Engineer: The target is a peptidase S24/S26A/S26B/S26C domain-containing protein from a Halobacteriovoraceae bacterium: MKITKEEFNKIKSNFKKPRQVKILTGSMDPFIKAGDRVTIRPFNSEDLKEFDTIVFWQDDKLICHFLYKKEVRSDSLVYHTKGLNSKELDSPVNEEQILGVVTAPTLPSWKKFLMRFIF

The starting binder is a nanobody: EVQLVESGGGLVQPGGSLRLSCAASGFDIVYFTMAWFRQAPGKEREFVAESSVTGIVKYGASVVGRFTMSRDDSKNTVYLQMNSLRAEDTAVYYCAAKDVLRGTTEFQYWGQGTLVTVSS

How does it sit?

Analyst: These structures and outcomes come from a prediction model, so real binding may differ. Numbering is sequential along each chain, without an antibody scheme.

CDR1 and CDR2 lie against a target helix. Binder Val30 touches target Asn14, while binder Tyr31 rests on Ile11 and Arg19 and hydrogen-bonds to the Asn14 backbone. Binder Val53 and Thr54 meet target Glu7, and framework Asp73 forms a salt bridge with target Lys10.

CDR3 reaches the neighboring strands. Its Asp99 pairs with target Arg19, Val100 covers target Ile3 and Ile11, and Leu101 nestles among target Ile11, Arg19, Val21 and Leu62. Binder Arg102 lies near target Lys22 and Arg37.

Engineer: What does R102P in CDR3 do?

Analyst: It underperforms the starting design in silico. Proline removes the positive charge beside target Lys22 and Arg37, but the variant cannot be placed reliably. Its ring restricts the backbone and removes an amide hydrogen, which may distort the loop.

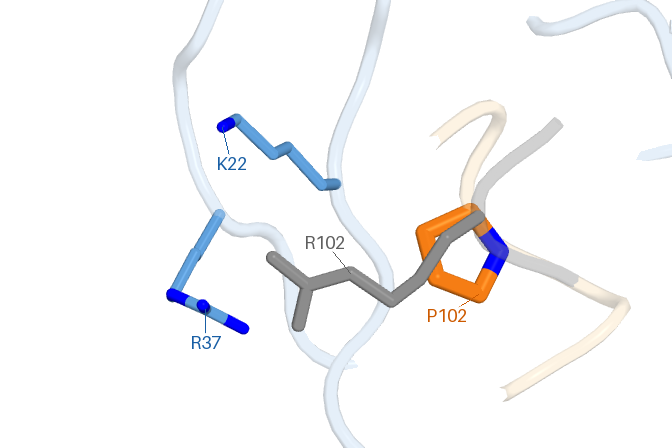
R102P near target Lys22 and Arg37, with the old side chain gray, the new one orange and target residues blue. Only one of the repeated predictions is pictured each time, with dashes for its possible hydrogen bonds; only those that persist from model to model count as bonds in the text.

Engineer: And L101I, next door?

Analyst: The predicted effect is negative. The binder's leucine fits among target Ile11, Arg19, Val21 and Leu62, whereas isoleucine yields no dependable pose. Both are equally large and nonpolar, so branching closer to the backbone probably suits this site less well.

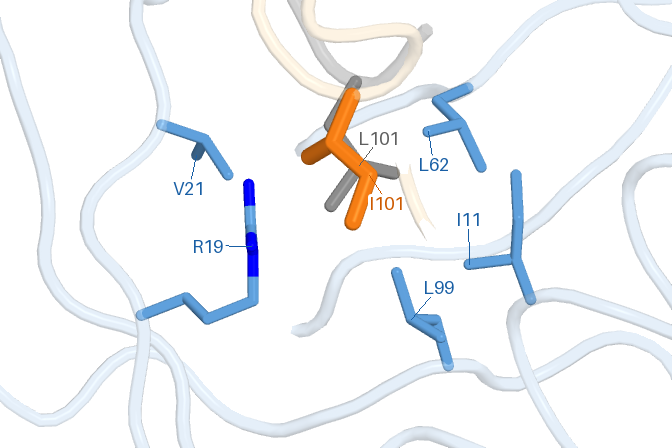
L101I with target Ile11, Arg19, Val21, Leu62 and Leu99.

Engineer: What about V53S in CDR2 together with G103E in CDR3?

Analyst: The calculation disfavors the pair. Binder Val53 leans on target Glu7 and makes a backbone hydrogen bond to Lys10, while binder Gly103 grazes target Met1 and Leu24. The variant's placement is uncertain. Serine offers less nonpolar surface and glutamate brings charge toward greasy residues, but either could be responsible.

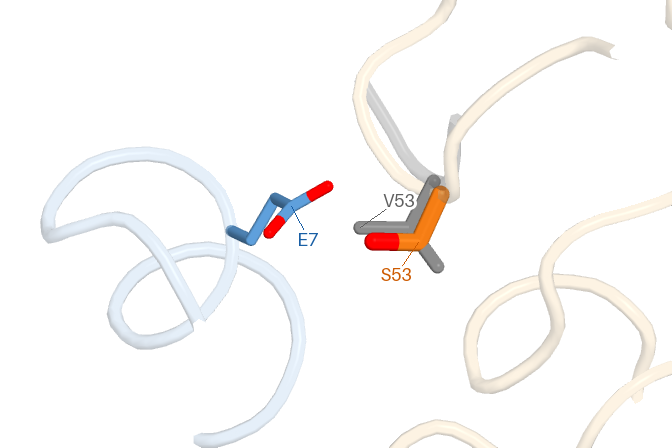
V53S beside target Glu7, with the variant laid onto the earlier pose.

Engineer: How does R102Q fare?

Analyst: It outperforms the starting design in silico and becomes the current lead. Arginine put a positive charge beside target Lys22 and Arg37; neutral glutamine lightly touches those residues, along with Gln20 and Val21. Relieving repulsion without proline's backbone constraint is the likely benefit, even though binder Arg71 now approaches the similarly charged target Lys10.

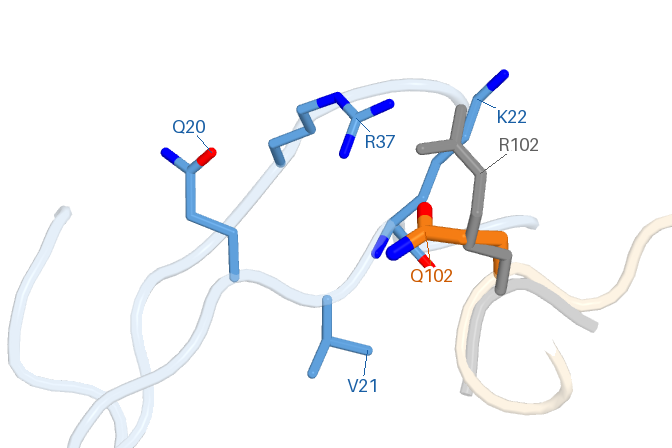
R102Q with target Gln20, Val21, Lys22 and Arg37.

Engineer: What happens with S52D in CDR2?

Analyst: The calculation favors it, so it is carried forward. The binder's serine only brushed target Glu7, and aspartate presses against it, putting negative charges together. Elsewhere, binder Val53 gains target Ile11, binder Arg71 moves away from Lys10, and binder Leu101 loses Arg19. Those shifts might contribute, but the local chemistry does not explain the gain.

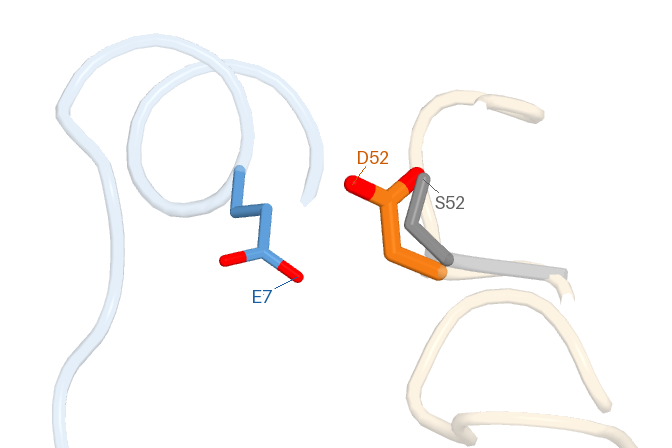
S52D beside target Glu7.

Engineer: And Y31F in CDR1?

Analyst: This mutation is expected to enhance affinity and joins the current lead. Removing the hydroxyl gives up the hydrogen bond to the target's Asn14 backbone, and binder Val53 loses target Ile11. The phenyl ring, however, keeps target Ile11 and Arg19 and adds contact with Asn14 and Phe15. The site seems to value a snug aromatic ring above that hydrogen bond.

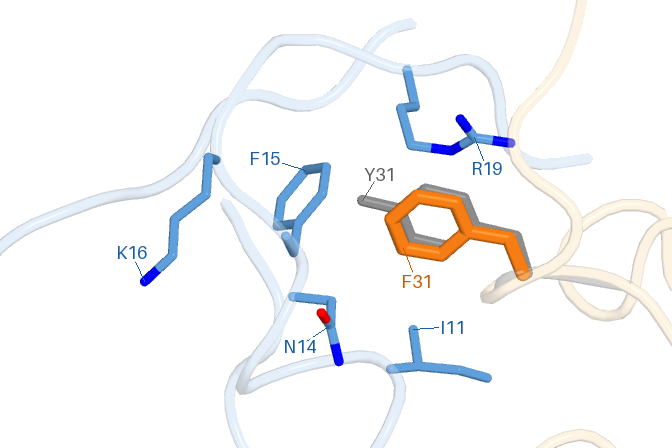
Y31F with target Ile11, Asn14, Phe15, Lys16 and Arg19.

Engineer: What does F31A do there?

Analyst: The predicted effect is strongly negative. Alanine still reaches target Ile11 but abandons Asn14, Phe15 and Arg19, and binder Asp52 loses its packing against target Glu7. A methyl group presumably leaves most of the ring's space empty.

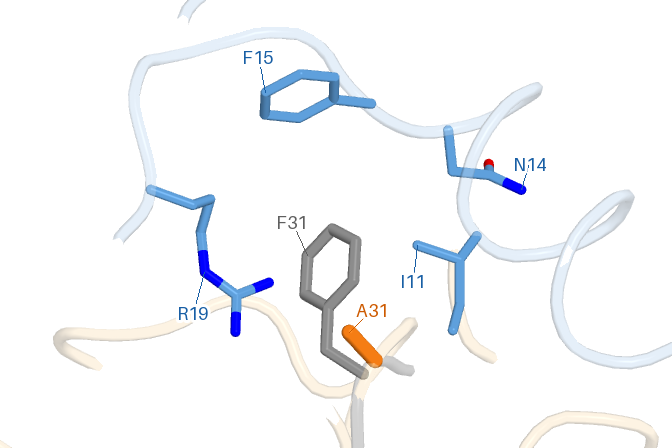
F31A with target Ile11, Asn14, Phe15 and Arg19.

Engineer: How about G103M?

Analyst: It outperforms the current lead in silico and takes its place. Glycine, having no side chain, scarcely reached target Met1 and Leu24. Methionine settles against both and against Ile3. Its flexible, nonpolar chain appears well suited to covering this hydrophobic patch on the target's loops.

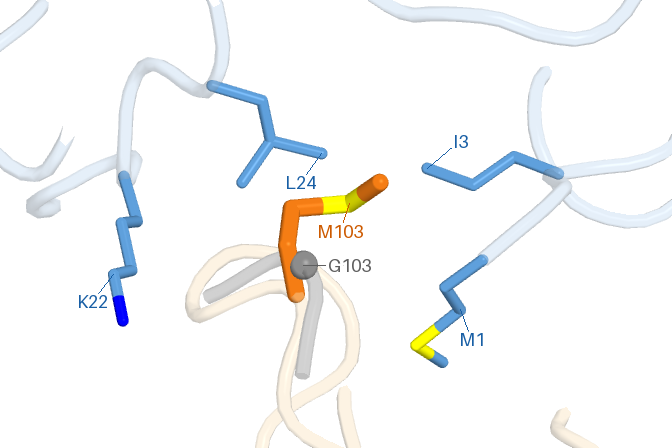
G103M with target Met1, Ile3, Lys22 and Leu24.

Engineer: What comes of combining V53I with D99E in CDR3?

Analyst: The pair is favored by the calculation, and both mutations are kept. Binder Ile53 preserves valine's contacts with target Glu7 and Lys10, including the backbone hydrogen bond, and extends to Ile11. Binder Glu99 maintains the salt bridge to target Arg19 with a longer arm. Binder Leu101 also picks up target Ile11 and binder Met103 reaches Lys22, while binder Asp52 eases off Glu7. Closer packing may help, but the credit cannot be assigned to either mutation.

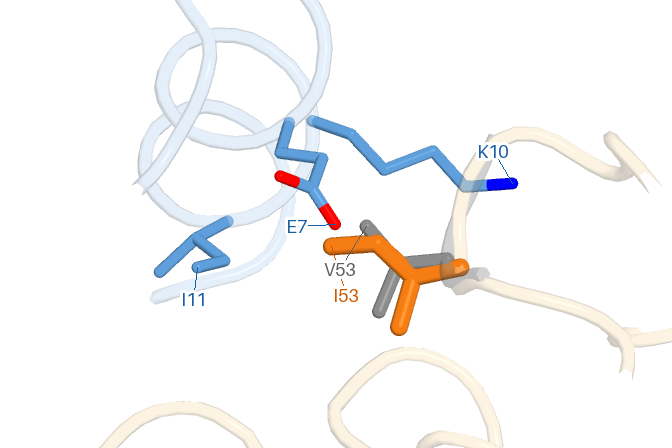
V53I with target Glu7, Lys10 and Ile11.

Engineer: What is the result for L101Y?

Analyst: It is expected to reduce affinity sharply. In the current lead, Leu101 sits against target Ile11 and Val21, and its backbone hydrogen-bonds to that of target Lys22. With tyrosine, the model finds no convincing arrangement. A larger, rigid ring with a polar tip probably cannot fit leucine's space.

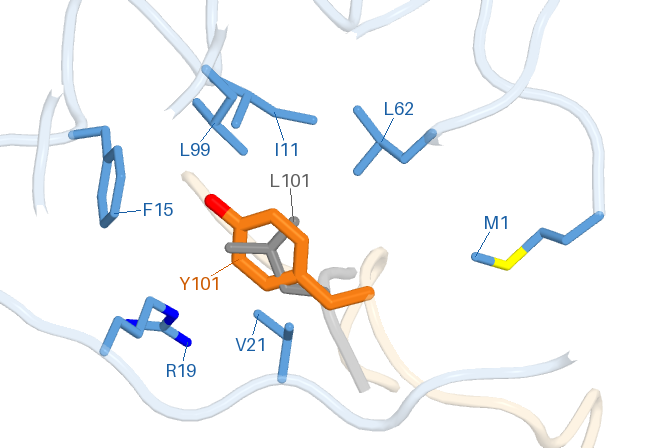
L101Y with target Met1, Ile11, Phe15, Arg19, Val21, Leu62 and Leu99.

Engineer: And E99Q?

Analyst: The calculation strongly disfavors it. Glutamine has nearly glutamate's shape but cannot form the salt bridge to target Arg19, and the pose becomes unreliable. Since aspartate and glutamate both make that bridge, negative charge looks like the essential feature.

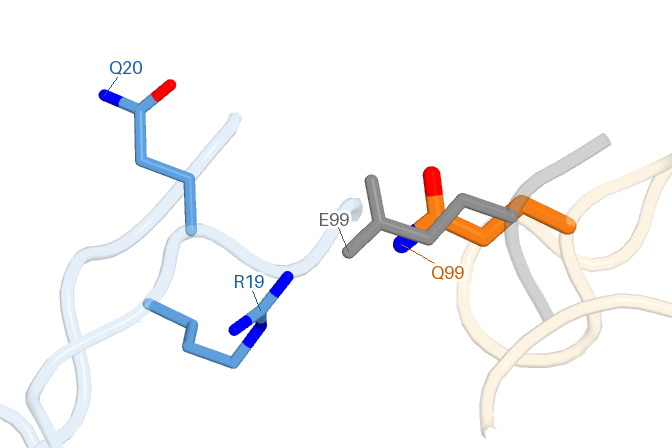
E99Q with target Arg19 and Gln20.

Engineer: What does V30A in CDR1 change?

Analyst: The predicted effect is about neutral, and valine stays. Valine rests on target Lys10 and Asn14, whereas alanine just skims Asn14. Binder Ile53 also loses its backbone hydrogen bond to target Lys10, and binder Met103 loses Lys22. These contacts seem to contribute little here.

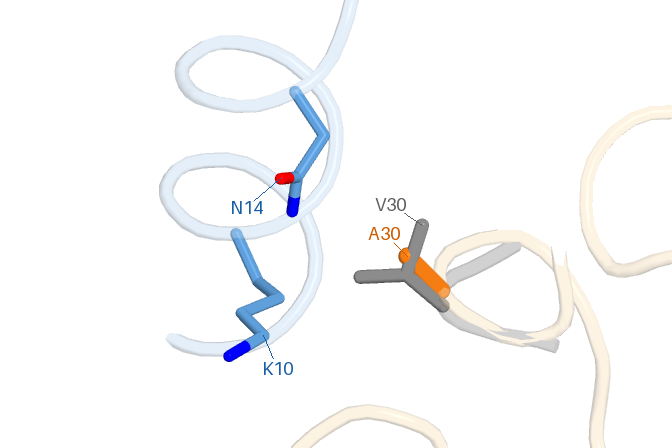
V30A with target Lys10 and Asn14.

Engineer: And V30W?

Analyst: That variant underperforms badly in silico. Replacing the valine beside target Lys10 and Asn14 with tryptophan leaves no trustworthy pose. The position tolerates shrinking, but there is probably too little room against the helix for so large a ring system.

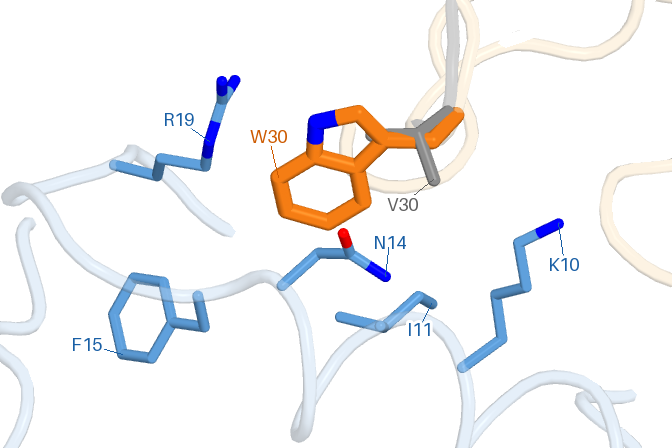
V30W laid onto the earlier pose, with target Lys10, Ile11, Asn14, Phe15 and Arg19.

Engineer: How do V100I and L101D fare together in CDR3?

Analyst: A large drop in affinity is predicted. Binder Val100 covers target Ile3 and Ile11, and binder Leu101 covers Ile11 and Val21, but the variant has no well-defined placement. Burying aspartate's charge among nonpolar residues is a plausible cause, although isoleucine's separate effect is unknown.

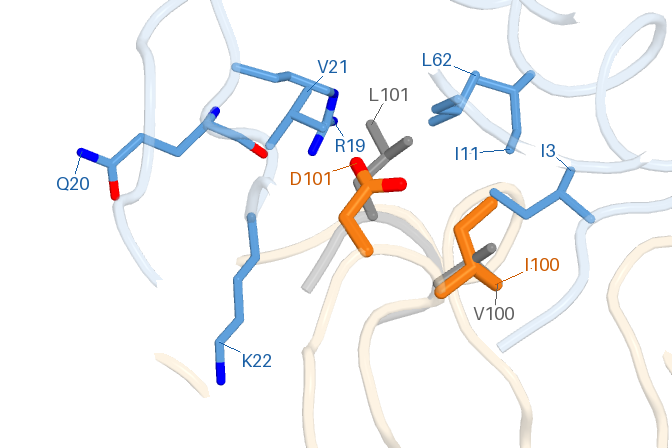
V100I and L101D laid onto the earlier pose, with target Ile3, Ile11, Arg19, Gln20, Val21, Lys22 and Leu62.

Engineer: What about Q102L?

Analyst: It performs about level with the current lead in silico, so glutamine remains. In that lead, Gln102 hydrogen-bonds to target Arg37 and the Gln20 backbone. Leucine lies against the same residues instead, while binder Val100 loses target Ile11. This suggests that those hydrogen bonds are replaceable, and that an uncharged residue with an ordinary backbone is what matters.

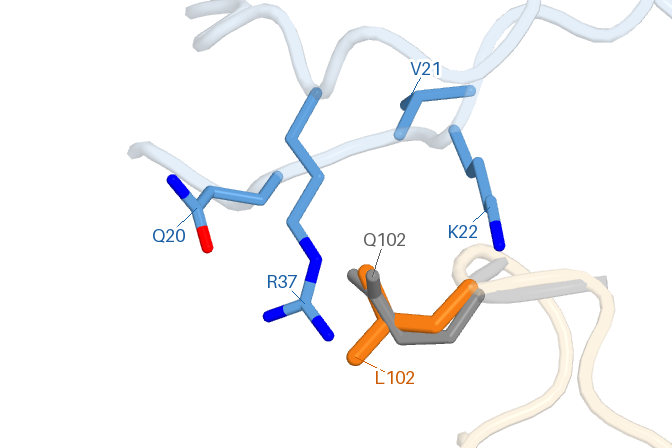
Q102L with target Gln20, Val21, Lys22 and Arg37.

Engineer: And D52S, restoring the starting residue?

Analyst: Expected affinity is essentially unchanged, and aspartate is retained. Serine removes the negative charge beside target Glu7 and makes only glancing contact. Aspartate's earlier advantage does not show in this background, so it may depend on the surrounding residues.

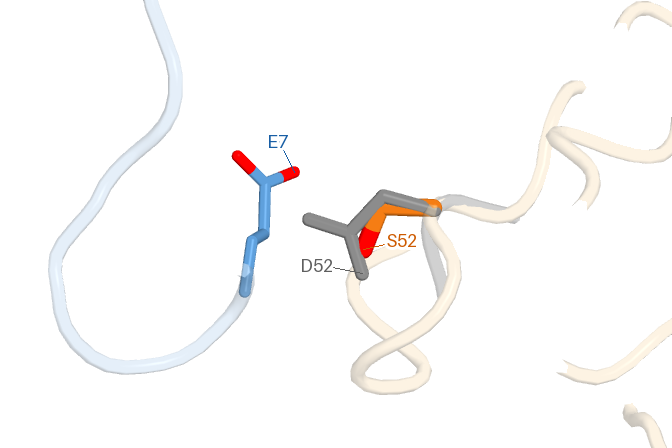
D52S beside target Glu7.

Engineer: What does F31L do?

Analyst: It is heavily disfavored by the calculation. Leucine retains target Ile11, Asn14 and Arg19 but misses Phe15, and binder Val100 loses target Ile3. Hydrophobicity alone seems insufficient: the broad, flat ring probably fills this site in a way that neither leucine nor alanine can.

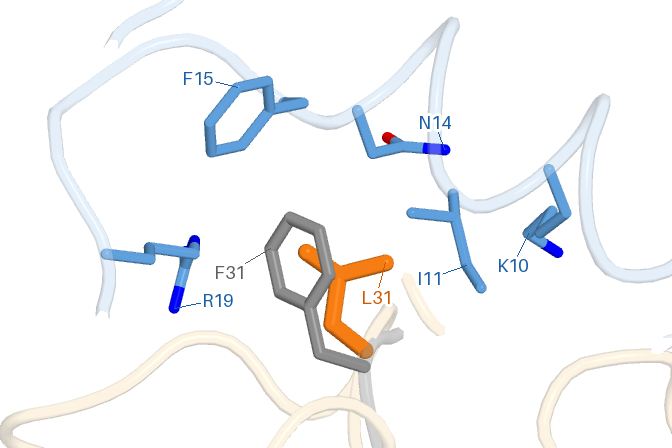
F31L with target Lys10, Ile11, Asn14, Phe15 and Arg19.

Engineer: How does L101A compare?

Analyst: It falls far below the current lead in silico. Leucine's contacts with target Ile11 and Val21 and its backbone bond to Lys22 give way to faint contact with Ile3 and Leu62. Binder Gln102 loses its hydrogen bonds to target Gln20 and Arg37 and shifts onto Lys22, while binder Met103 trades target Lys22 for Lys61. Leucine apparently both fills a hollow and positions the adjoining loop.

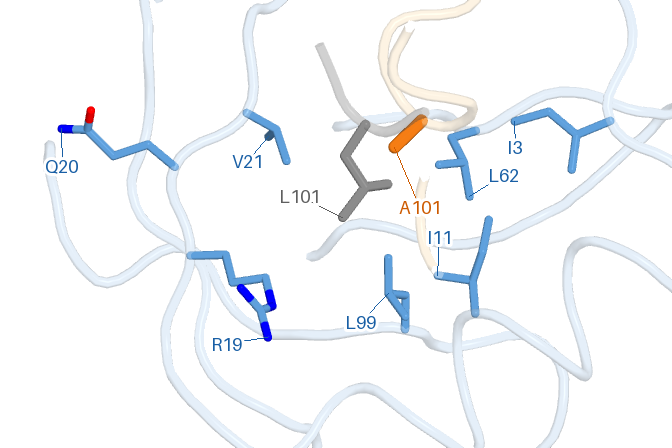
L101A with target Ile3, Ile11, Arg19, Gln20, Val21, Leu62 and Leu99.

Engineer: And F31L combined with L101Y?

Analyst: The predicted effect is severely negative. The variant replaces both the ring beside target Phe15 and the leucine against target Val21, and no credible pose emerges. Each mutation is strongly disfavored alone, and moving the aromatic ring from one position to the other brings no rescue.

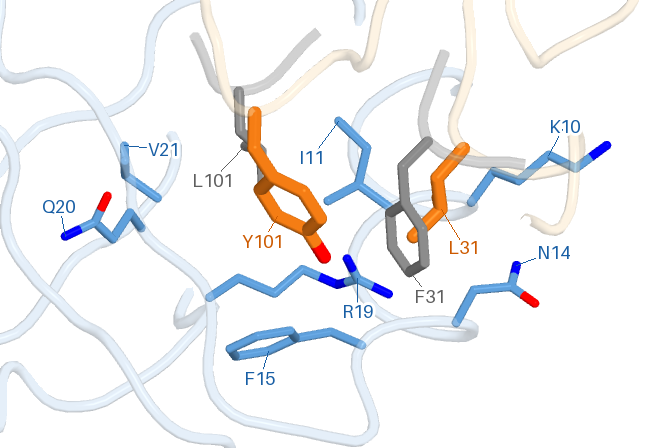
F31L and L101Y with target Lys10, Ile11, Asn14, Phe15, Arg19, Gln20 and Val21.

Engineer: Which design is best overall?

Analyst: The one carrying Y31F, S52D, V53I, D99E, R102Q and G103M. It far outperforms the starting design in silico, and its interface is confidently predicted. Its sequence is: EVQLVESGGGLVQPGGSLRLSCAASGFDIVFFTMAWFRQAPGKEREFVAESDITGIVKYGASVVGRFTMSRDDSKNTVYLQMNSLRAEDTAVYYCAAKEVLQMTTEFQYWGQGTLVTVSS

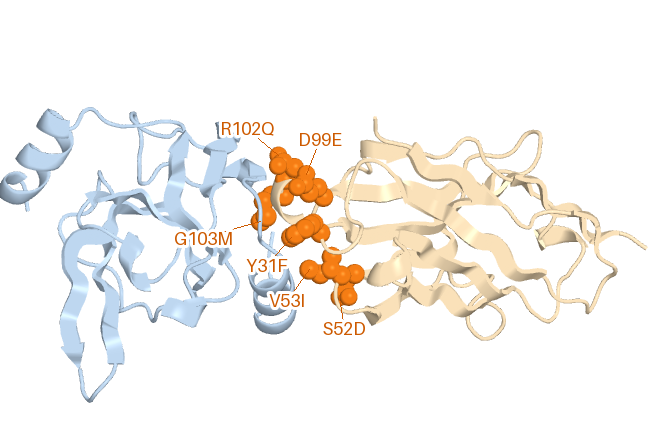
The whole final complex, with the target pale blue, the binder pale orange and side chains that differ from the start as orange spheres.

Engineer: What does this target want from a binder?

Analyst: The predictions favor closely fitted nonpolar side chains around target Ile11, with a salt bridge alongside. Binder positions 31, 99 and 101 appear to carry the interface. Position 31 prefers phenylalanine, reaching target Phe15. Position 99 needs an acid facing target Arg19. Position 101 wants leucine against target Ile11 and Val21, and every replacement tried there fares worse.

Around that core, the predictions favor binder Met103 over target Met1, Ile3 and Leu24, and an uncharged glutamine or leucine at 102. Binder Ile53, Val100 and the Asp73 bridge to target Lys10 belong to the final interface, though their individual contributions are untested. Position 30 accepts valine or alanine, and position 52 aspartate or serine.

The changes to avoid, according to the model, are arginine or proline at binder position 102, a very bulky residue at 30, losing the ring at 31, neutralizing 99, and altering the size or branching of Leu101.